The target is a plant proteinase inhibitor: MSCEGKTSWPELVGVEGEVAEETIERENPTVNVVVVKENAKGDTQFRCNRVRVRVNKNGIVTMTPQIG

The starting antibody Fv, numbered sequentially along each chain, is: VH: QVQLQESGPGLVKPSETLSLTCTVSGGSISELLQYWGWIRQPPGKGLEWIGSISYSGRAKYNPSLKSRVTISVDTSKNQFSLKMNSMTAADTAVYYCARLDLGYDPSGRFLEYLVFAYWGQGTLVTVSS VL: QSALTQPPSVSGAPGQRVAISCTGSSAILGNPENIHWYQQLPRTAPKLLIYGASNRPSGVPDRFSGSQSGTSASLVITGLQPEDEADYFCQSYDDNLKAWVFGTGTKVTVL

Backbone model:
């Protein structure tokens, strides 16, 4: 499966979730960002138009955001 | 229990700006992972999402309205607000504020829902000379 | 005009089954986690009825159920009661517009 544009943002781990969301949307306007709690169960689908941003209780990104 | 109450003028003249405020009680507008929205409903018609704003002030807008809408938050008053420029008769509607909950899934399944969980009672805004 | 289409009205006698369709493109109905239903009783604000296409919040009777298939979502009310007379709206997120969209609404009448 081939997705358009940038697909991974390892540099955003430790960044505030809203800042990460804004950065991802600017760098790849084809995706929709979904902010989720870090321990949330996601579906098993792969979607080229979705980037999950997992945040802790302080709203800080805890895992590399990536298309999926 | 969180409660939302809209306030503002019920009558606005054509071409003028609507200004509405939503007062939040029973919870804090600064809560992380919660968003605050405005929705409207013309009499006898359906619902239209206007926009939403996060606790930190980042707003998103319906593209059809974006050019004339501003949503803002005032954490010191536990309020968020809607301004809509250039009002016309087509903008006559009941305006609702709402809280959008991220991760609304008490069962622990598919935990990525963003859901309009709590609504204010609504306020009618009539645009008339 | 709304990208989510519902029948304007449906009706049934008490105890019967009614179904409300919500149709649109795959860009708006392809992600079941975004598909929600609201009940709006006369002169009141909408109330969440179904979330994520098929889940009931606490306090919603099990005679309300939701499902999704392809470019269509459905709300079913079994055992129809007089208090179910209301307007019902589907909602989803349009991936192309990047906007929340509500359906055109369906009035349920209990005969």
């Amino acid at each position: 499966m081939s997705c358009e544009g940038k697909t991974s943002w390892p540099e955003l781990v430790g960044v505030e979730g809203e800042v990460a969301e804004e950065t991802i949307e600017r760098e790849n306007p084809t995706v929709n960002v979904v902010v989720v709690k870090e321990n949330a169960k996601g579906d098993t689908q792969f979607r080229c138009n979705r980037v999950r941003v997992r945040v802790n209780k302080n709203g800080i990104v805890t895992m590399t955001p990536q298309i999926g | 229990q969180v409660q939302l109450q809209e306030s503002g003028p019920g009558l606005v003249k054509p071409s003028e700006t609507l200004s509405l405020t939503c007062t939040v009680s029973g919870g804090s507008i600064s809560e992380l992972l919660q968003y605050w929205g405005w929705i409207r409903q013309p009499p006898g018609k359906g619902l239209e999402w206007i926009g939403s704003i996060s606790y930190s002030g980042r707003a998103k807008y319906n593209p059809s309205l974006k050019s004339r809408v501003t949503i803002s938050v005032d954490t010191s008053k536990n309020q968020f607000s809607l301004k809509m420029n250039s009002m016309t008769a087509a903008d006559t509607a009941v305006y609702y504020c709402a809280r959008l909950d991220l991760g609304y899934d008490p069962s622990g399944r598919f935990l990525e829902y963003l859901v309009f969980a709590y609504w204010g009672q609504g306020t009618l805004v009539t645009v008339s000379s | 005009q709304s990208a989510l289409t519902q029948p304007p009205s449906v009706s049934g006698a008490p105890g019967q089954r009614v179904a409300i369709s919500c149709t649109g493109s795959s860009a708006i109905l392809g992600n079941p986690e975004n598909i929600h239903w609201y009940q709006q009783l006369p002169r009141t604000a909408p109330k969440l009825l179904i979330y994520g296409a098929s889940n009931r919040p606490s306090g919603v009777p099990d005679r309300f159920s939701g499902s999704q298939s392809g470019t269509s979502a459905s709300l079913v009310i079994t055992g129809l009661q007089p208090e179910d007379e209301a307007d019902y709206f589907c909602q989803s997120y349009d991936d192309n517009l990047k906007a929340w969209v509500f359906g055109t609404g369906t009035k349920v009448t209990v005969l």

All structures and binding effects here are computed predictions, not experimental findings.

Under the first design, heavy-chain S54W, Y55H and L111F with light-chain E33D, interaction with the target is predicted to be essentially unaffected. W54 trades a hydrogen bond to target E18 for packing, H55 leaves E18, and F111 moves from target A40 to K41. The shorter D33 loses salt bridges to target R47 and R50 but escapes the like-charged D43. The pose shifts and light-chain P32 reaches target D43 and Q45, perhaps compensating.

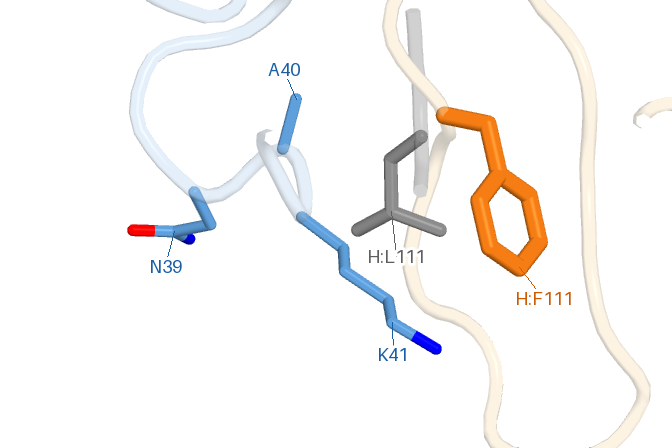
Heavy-chain L111F near target A40 and K41, with the old side chain gray, the new one orange and target residues blue. These views use one predicted model apiece and draw its polar contacts as dashes; the text goes by what most predictions agree on, which may be fewer bonds.

With heavy-chain L102W, F110E and E112K and light-chain K98T in place, predicted engagement is far worse than for the current lead, still the starting antibody. No reliable pose emerges, so we reason from the old contacts. E112 pairs with target R50 and R52, which would repel lysine, while glutamate at 110 would approach the acidic target D43.

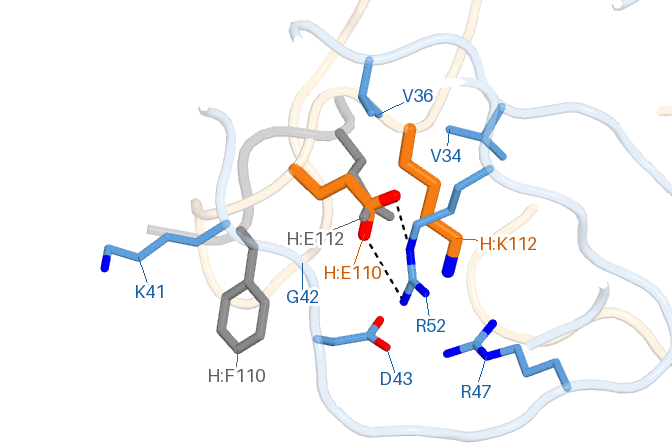
Heavy-chain F110E and E112K near target D43, R47 and R52.

Heavy-chain Y55F, R58V, L102V and L111G together appear detrimental to predicted binding. The pose is uncertain. Valine cannot keep R58's salt bridge to target E21, and trimming L102 and L111 may cost hydrophobic contact with target V35, V36 and A40, but these effects cannot be separated.

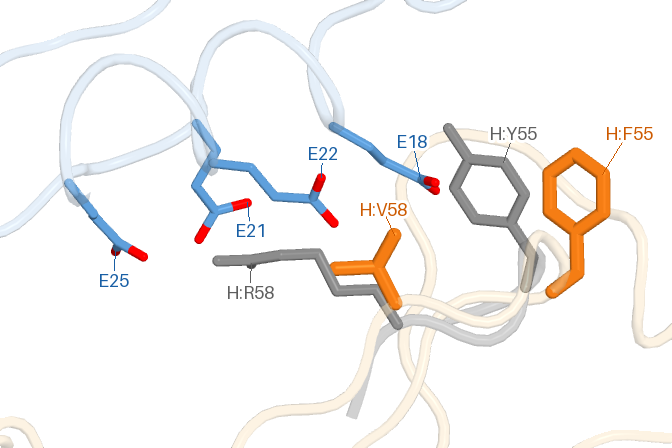
Heavy-chain R58V and Y55F beside target E18, E21 and E22.

With heavy-chain S54Y and K60H, modelled affinity will probably decrease. In the current lead, S54 hydrogen-bonds to target E18 and K60 forms salt bridges with E21 and E25, all on a helix. The new arrangement is unresolved, but a short, mostly neutral histidine seems a poor substitute for lysine here.

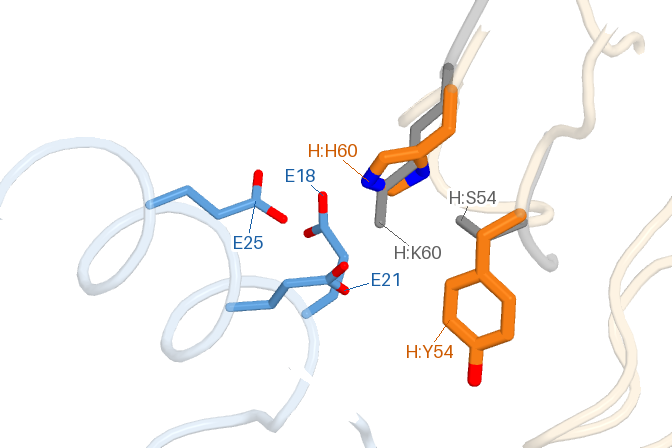
Heavy-chain K60H and S54Y facing target E18, E21 and E25.

As a result of heavy-chain R58L, predicted affinity is neither clearly gained nor lost. The salt bridge to target E21 gives way to packing against E21 and E22. Exposed salt bridges often contribute little, which may explain why this charge is dispensable.

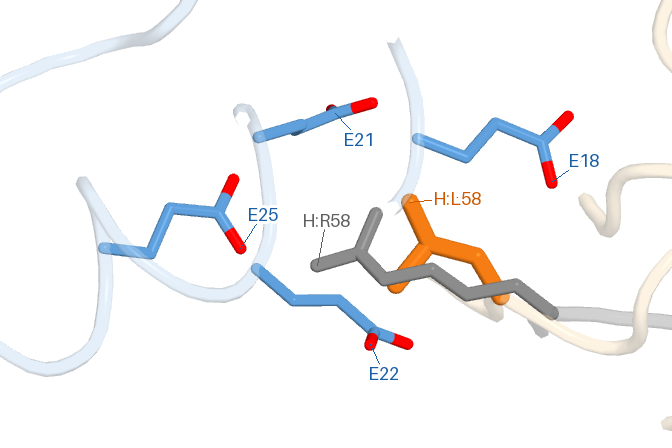
Heavy-chain R58L against target E21 and E22.

Under heavy-chain K60Y, the interaction is predicted to be disfavoured. The antibody cannot be placed reliably, but this single mutation ties the loss to position 60. Tyrosine cannot reproduce the salt bridges to target E21 and E25, suggesting that this charge matters more than R58's.

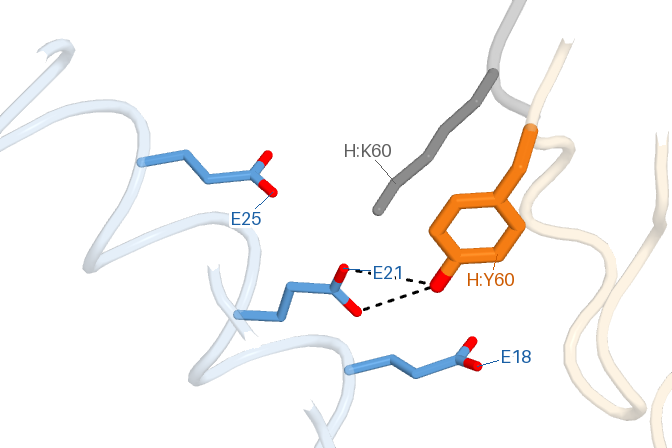
Heavy-chain K60Y near target E21 and E25.

With heavy-chain L32S, R58M and G108F and light-chain E33D in place, the target is expected to be engaged far worse than by the current lead. No dependable pose is found. E33D and an uncharged residue at 58 have been tolerated before, so suspicion falls on losing L32's packing against target K57 and N58, or on adding bulk at G108, which grazes target K41.

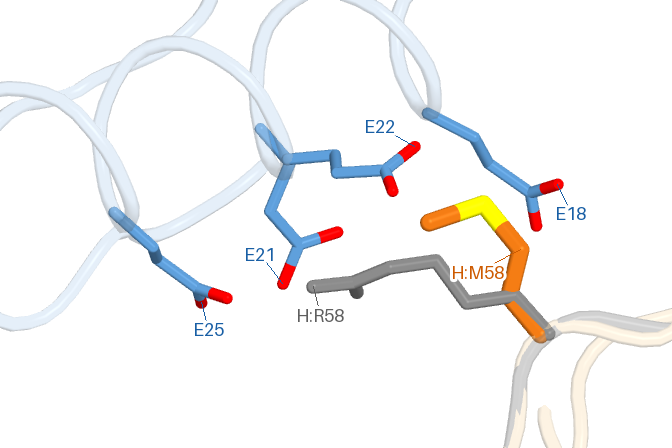
Heavy-chain R58M, overlaid on the earlier pose, near target E21 and E22.

Heavy-chain R58H appears inconsequential for predicted binding. Histidine rests against target E22 instead of pairing with E21, and light-chain D95 loses its hydrogen bond to target N32. Again, position 58 seems not to need its salt bridge.

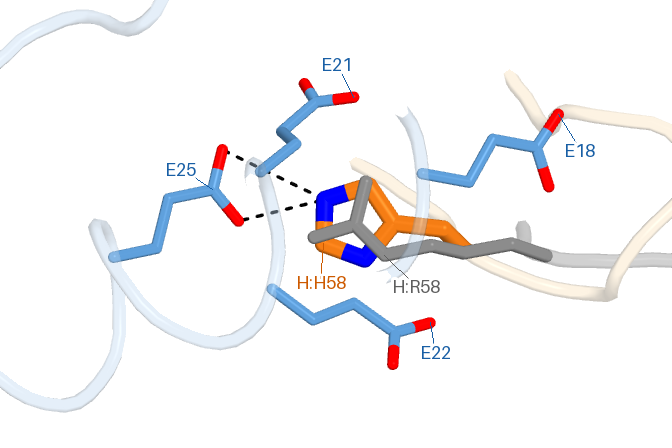
Heavy-chain R58H beside target E21 and E22.

Given heavy-chain L111V and E112D with light-chain N31D and D95S, computed affinity will probably stay put. D112 keeps the salt bridges to target R50 and R52, and D31 adds one to R47. Meanwhile V111 lets go of target A40, and S95 gives up hydrogen bonds to target N32 and N49. Gains and losses may cancel, with the acid at 112 preserving the essential pairing.

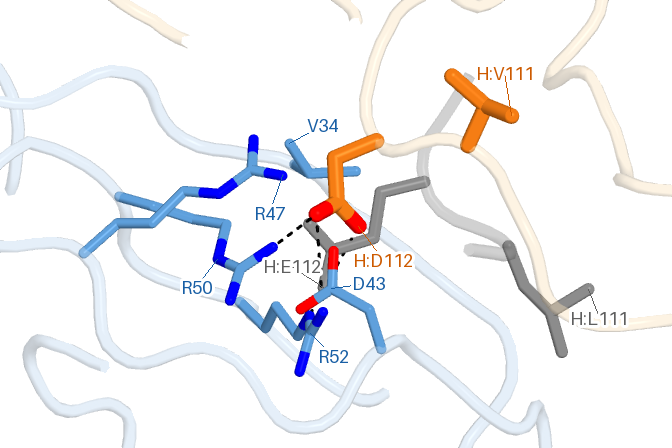
Heavy-chain E112D and L111V near target R47, R50 and R52, with the old binder overlaid on the new pose.

As a result of heavy-chain L33A, K60L, F110L and E112A, much predicted affinity is lost. There is no trustworthy pose to inspect. The design removes charges that pair with the target's acidic helix and its R50 and R52, and shrinks side chains lying against target K37, V55, G42 and D43.

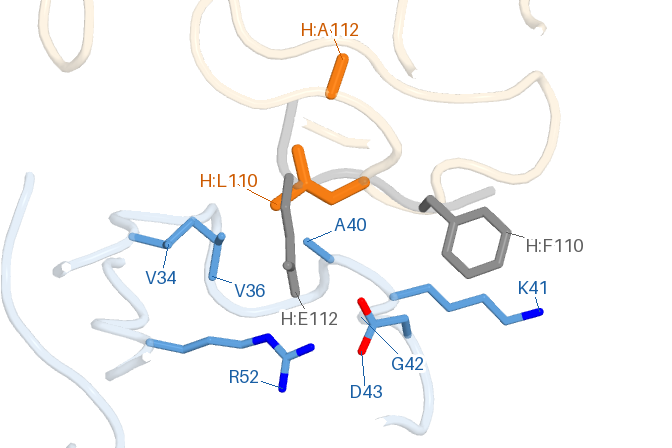
Heavy-chain E112A and F110L, overlaid on the earlier pose, near target G42, D43 and R52.

Under heavy-chain G108Y and L111F with light-chain Y93E and D95E, the modelled interaction is disfavoured. Placement is again uncertain. Y93 lightly touches target N32, while D95 hydrogen-bonds to N32 and N49, so both changes could disturb that patch. Alternatively, an aromatic ring replacing the flexible G108 may distort CDR-H3.

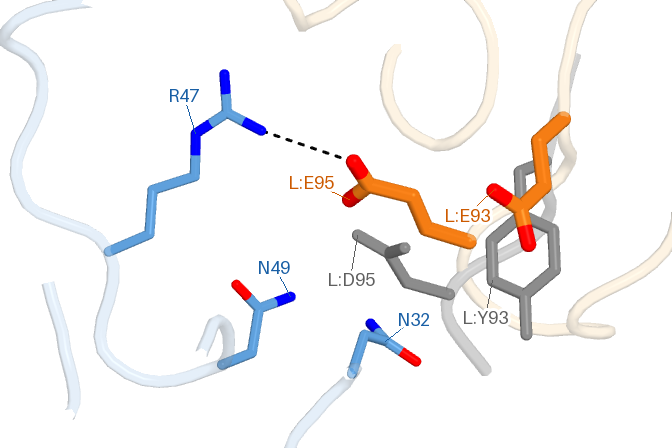
Light-chain D95E and Y93E near target N32 and N49.

With heavy-chain S56R and F110Q in place, predicted engagement is far better than for the current lead. Where serine hydrogen-bonded to target E18, R56 lies along E16 and E18 and forms a salt bridge with E16. Q110 leaves target G42 and D43 for K37. A long, positive side chain suits this acidic patch, making R56 a plausible driver, though neither mutation is tested alone. Both carry forward into the new lead.

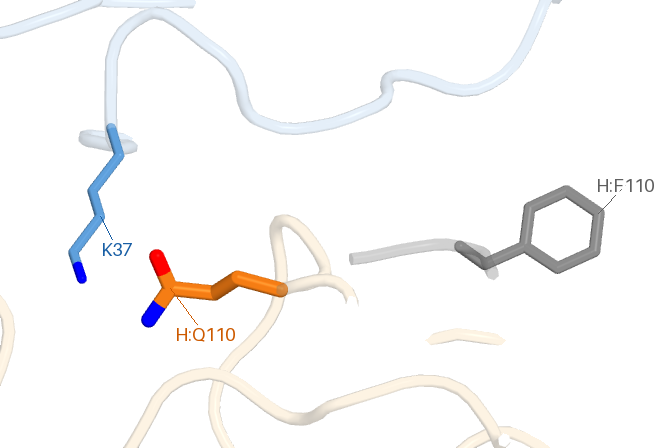
Heavy-chain F110Q beside target K37, with the old binder overlaid on the new pose.

Heavy-chain L102Q and Q110F with light-chain I28N and D95E appear beneficial to predicted binding. The restored F110 leaves target K37 to nestle among V36, A40, K41, G42 and R52, making a backbone hydrogen bond with K41. Q102, like the leucine, only brushes the target strand around V35. E95 keeps the hydrogen bond to target N49 and packs against N32, while position 28 stays out of contact. The ring's broad contact may explain the gain, and all these mutations join R56 in the current lead.

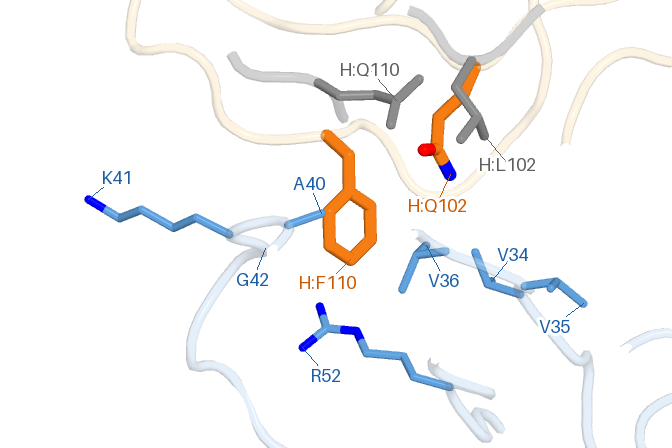
Heavy-chain Q110F and L102Q near target V35, V36, K41 and R52, with the old binder overlaid on the new pose.

With heavy-chain L32G and light-chain N31S, predicted affinity will probably fall sharply. Glycine abandons L32's contact with target K57 and G59. S31 gains a hydrogen bond to target R47, while heavy-chain E112 swaps its salt bridge with R52 for one with R47. Together with the design containing L32S, this suggests that leucine's bulk matters.

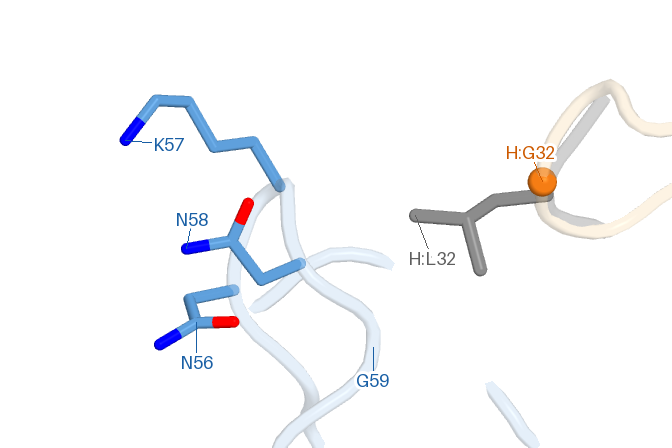
Heavy-chain L32G beside target K57, N58 and G59.

As a result of light-chain W100Q, predicted affinity is gained. Neither residue makes steady target contact, yet heavy-chain Q102 now hydrogen-bonds to the backbone of target V35, and light-chain Y93 packs against and hydrogen-bonds to target N32. Removing the large ring may let neighbouring loops settle differently. This design becomes the current lead.

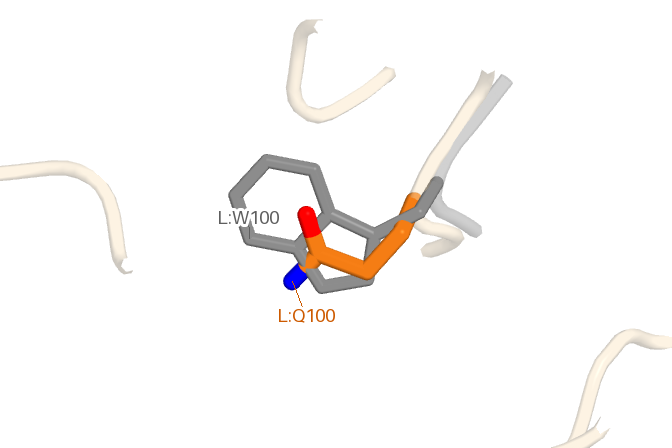
Light-chain W100Q, with no target residue close enough to be drawn.

Under heavy-chain S54R, R109Q and F110T with light-chain N31T, the interaction is predicted to be strongly disfavoured. R54 exchanges the hydrogen bond to target E18 for a salt bridge with E21, Q109 gains a hydrogen bond to target D43's backbone, and T31 loosens contact with target R47. T110 keeps the backbone bond to target K41 but loses the ring's packing, which the new polar contacts apparently cannot replace.

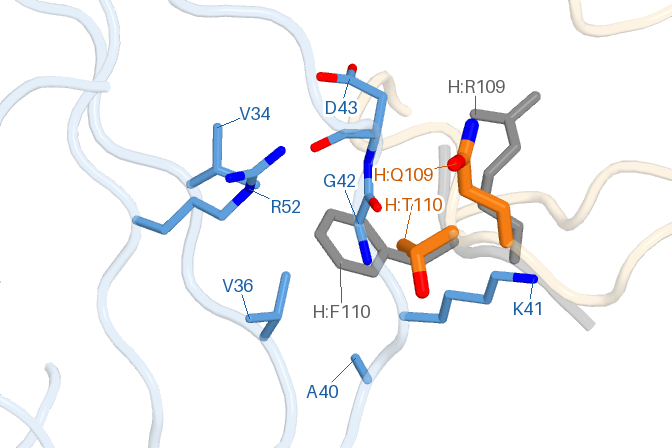
Heavy-chain F110T and R109Q near target V36, K41, D43 and R52.

With heavy-chain S54N and R58Y and light-chain Y93H and K98G in place, modelled engagement is worse than for the current lead. N54 still hydrogen-bonds to target E18, Y58 still lies against E18 and E22, and H93 keeps the bond to N32. Glycine, however, forfeits K98's hydrogen bonds to the backbone of target P29 and V31, and heavy-chain Q102 loses its bond to V35. These losses may account for the decline.

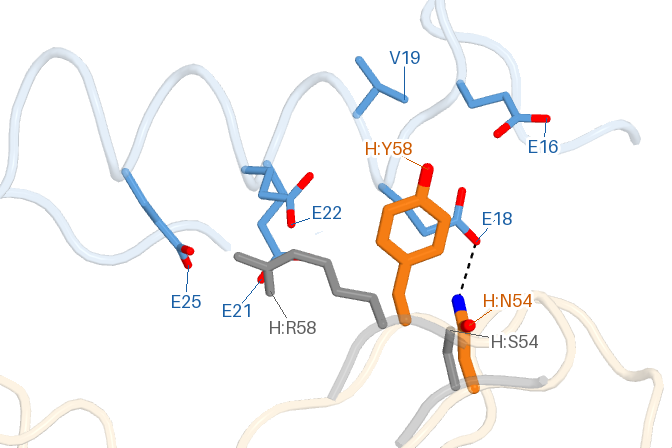
Heavy-chain R58Y and S54N near target E18 and E22.

Heavy-chain S54K and Y104D with light-chain N31H and P32R appear highly detrimental to predicted binding. K54 replaces serine's hydrogen bond with salt bridges to target E18 and E21, but heavy-chain R56 and R58 lose packing on E16 and E18, perhaps through crowding. D104 and R32 lose light contacts with target K37 and R47, respectively, while H31 stays against R47. Replacing the rigid proline could also unsettle CDR-L1; the contacts alone do not settle the cause.

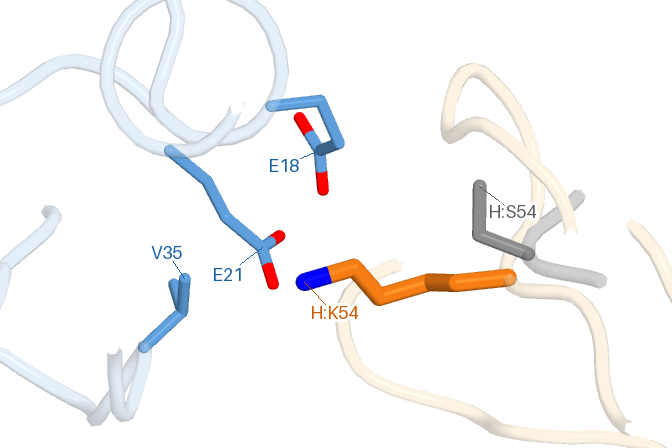
Heavy-chain S54K near target E18 and E21.

The best design overall carries heavy-chain S56R and L102Q and light-chain I28N, D95E and W100Q, and is predicted to bind far better than the start: VH: QVQLQESGPGLVKPSETLSLTCTVSGGSISELLQYWGWIRQPPGKGLEWIGSISYRGRAKYNPSLKSRVTISVDTSKNQFSLKMNSMTAADTAVYYCARLDQGYDPSGRFLEYLVFAYWGQGTLVTVSS VL: QSALTQPPSVSGAPGQRVAISCTGSSANLGNPENIHWYQQLPRTAPKLLIYGASNRPSGVPDRFSGSQSGTSASLVITGLQPEDEADYFCQSYDENLKAQVFGTGTKVTVL

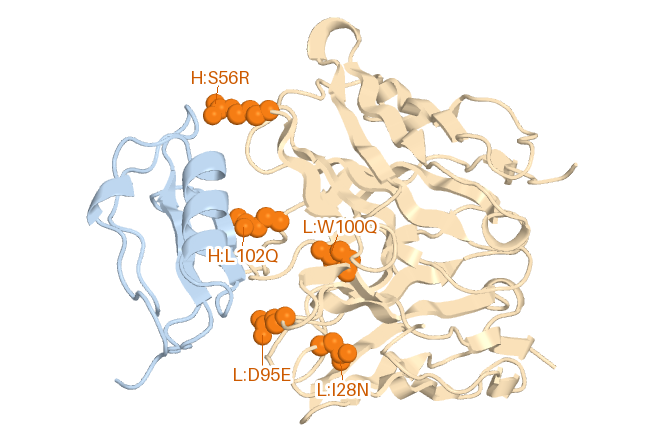
The final complex, with the target pale blue, the binder pale orange and side chains that differ from the start as orange spheres.

For this target, the predictions favour charges matched to particular patches. Heavy-chain R56 and K60 meet target E16, E21 and E25, while an acid at heavy-chain 112 meets R50 and R52. Heavy-chain 58 tolerates uncharged residues, and serine remains the safest choice at 54, where extra positive charge accompanies large losses.

They also favour leucine at heavy-chain 32 against target K57 and G59 and, in the final setting, phenylalanine at 110 between target V36, R52 and the A40 to G42 loop. Hydrogen bonds from heavy-chain Q102 and light-chain Y93, E95 and K98 hold the target around V35, N32, N49 and V31, apparently helped by glutamine at light-chain 100. The predictions argue against removing heavy-chain K60's charge and, less firmly because other mutations came along, against neutralising or reversing heavy-chain E112, shrinking L32 or putting an aromatic ring at 108.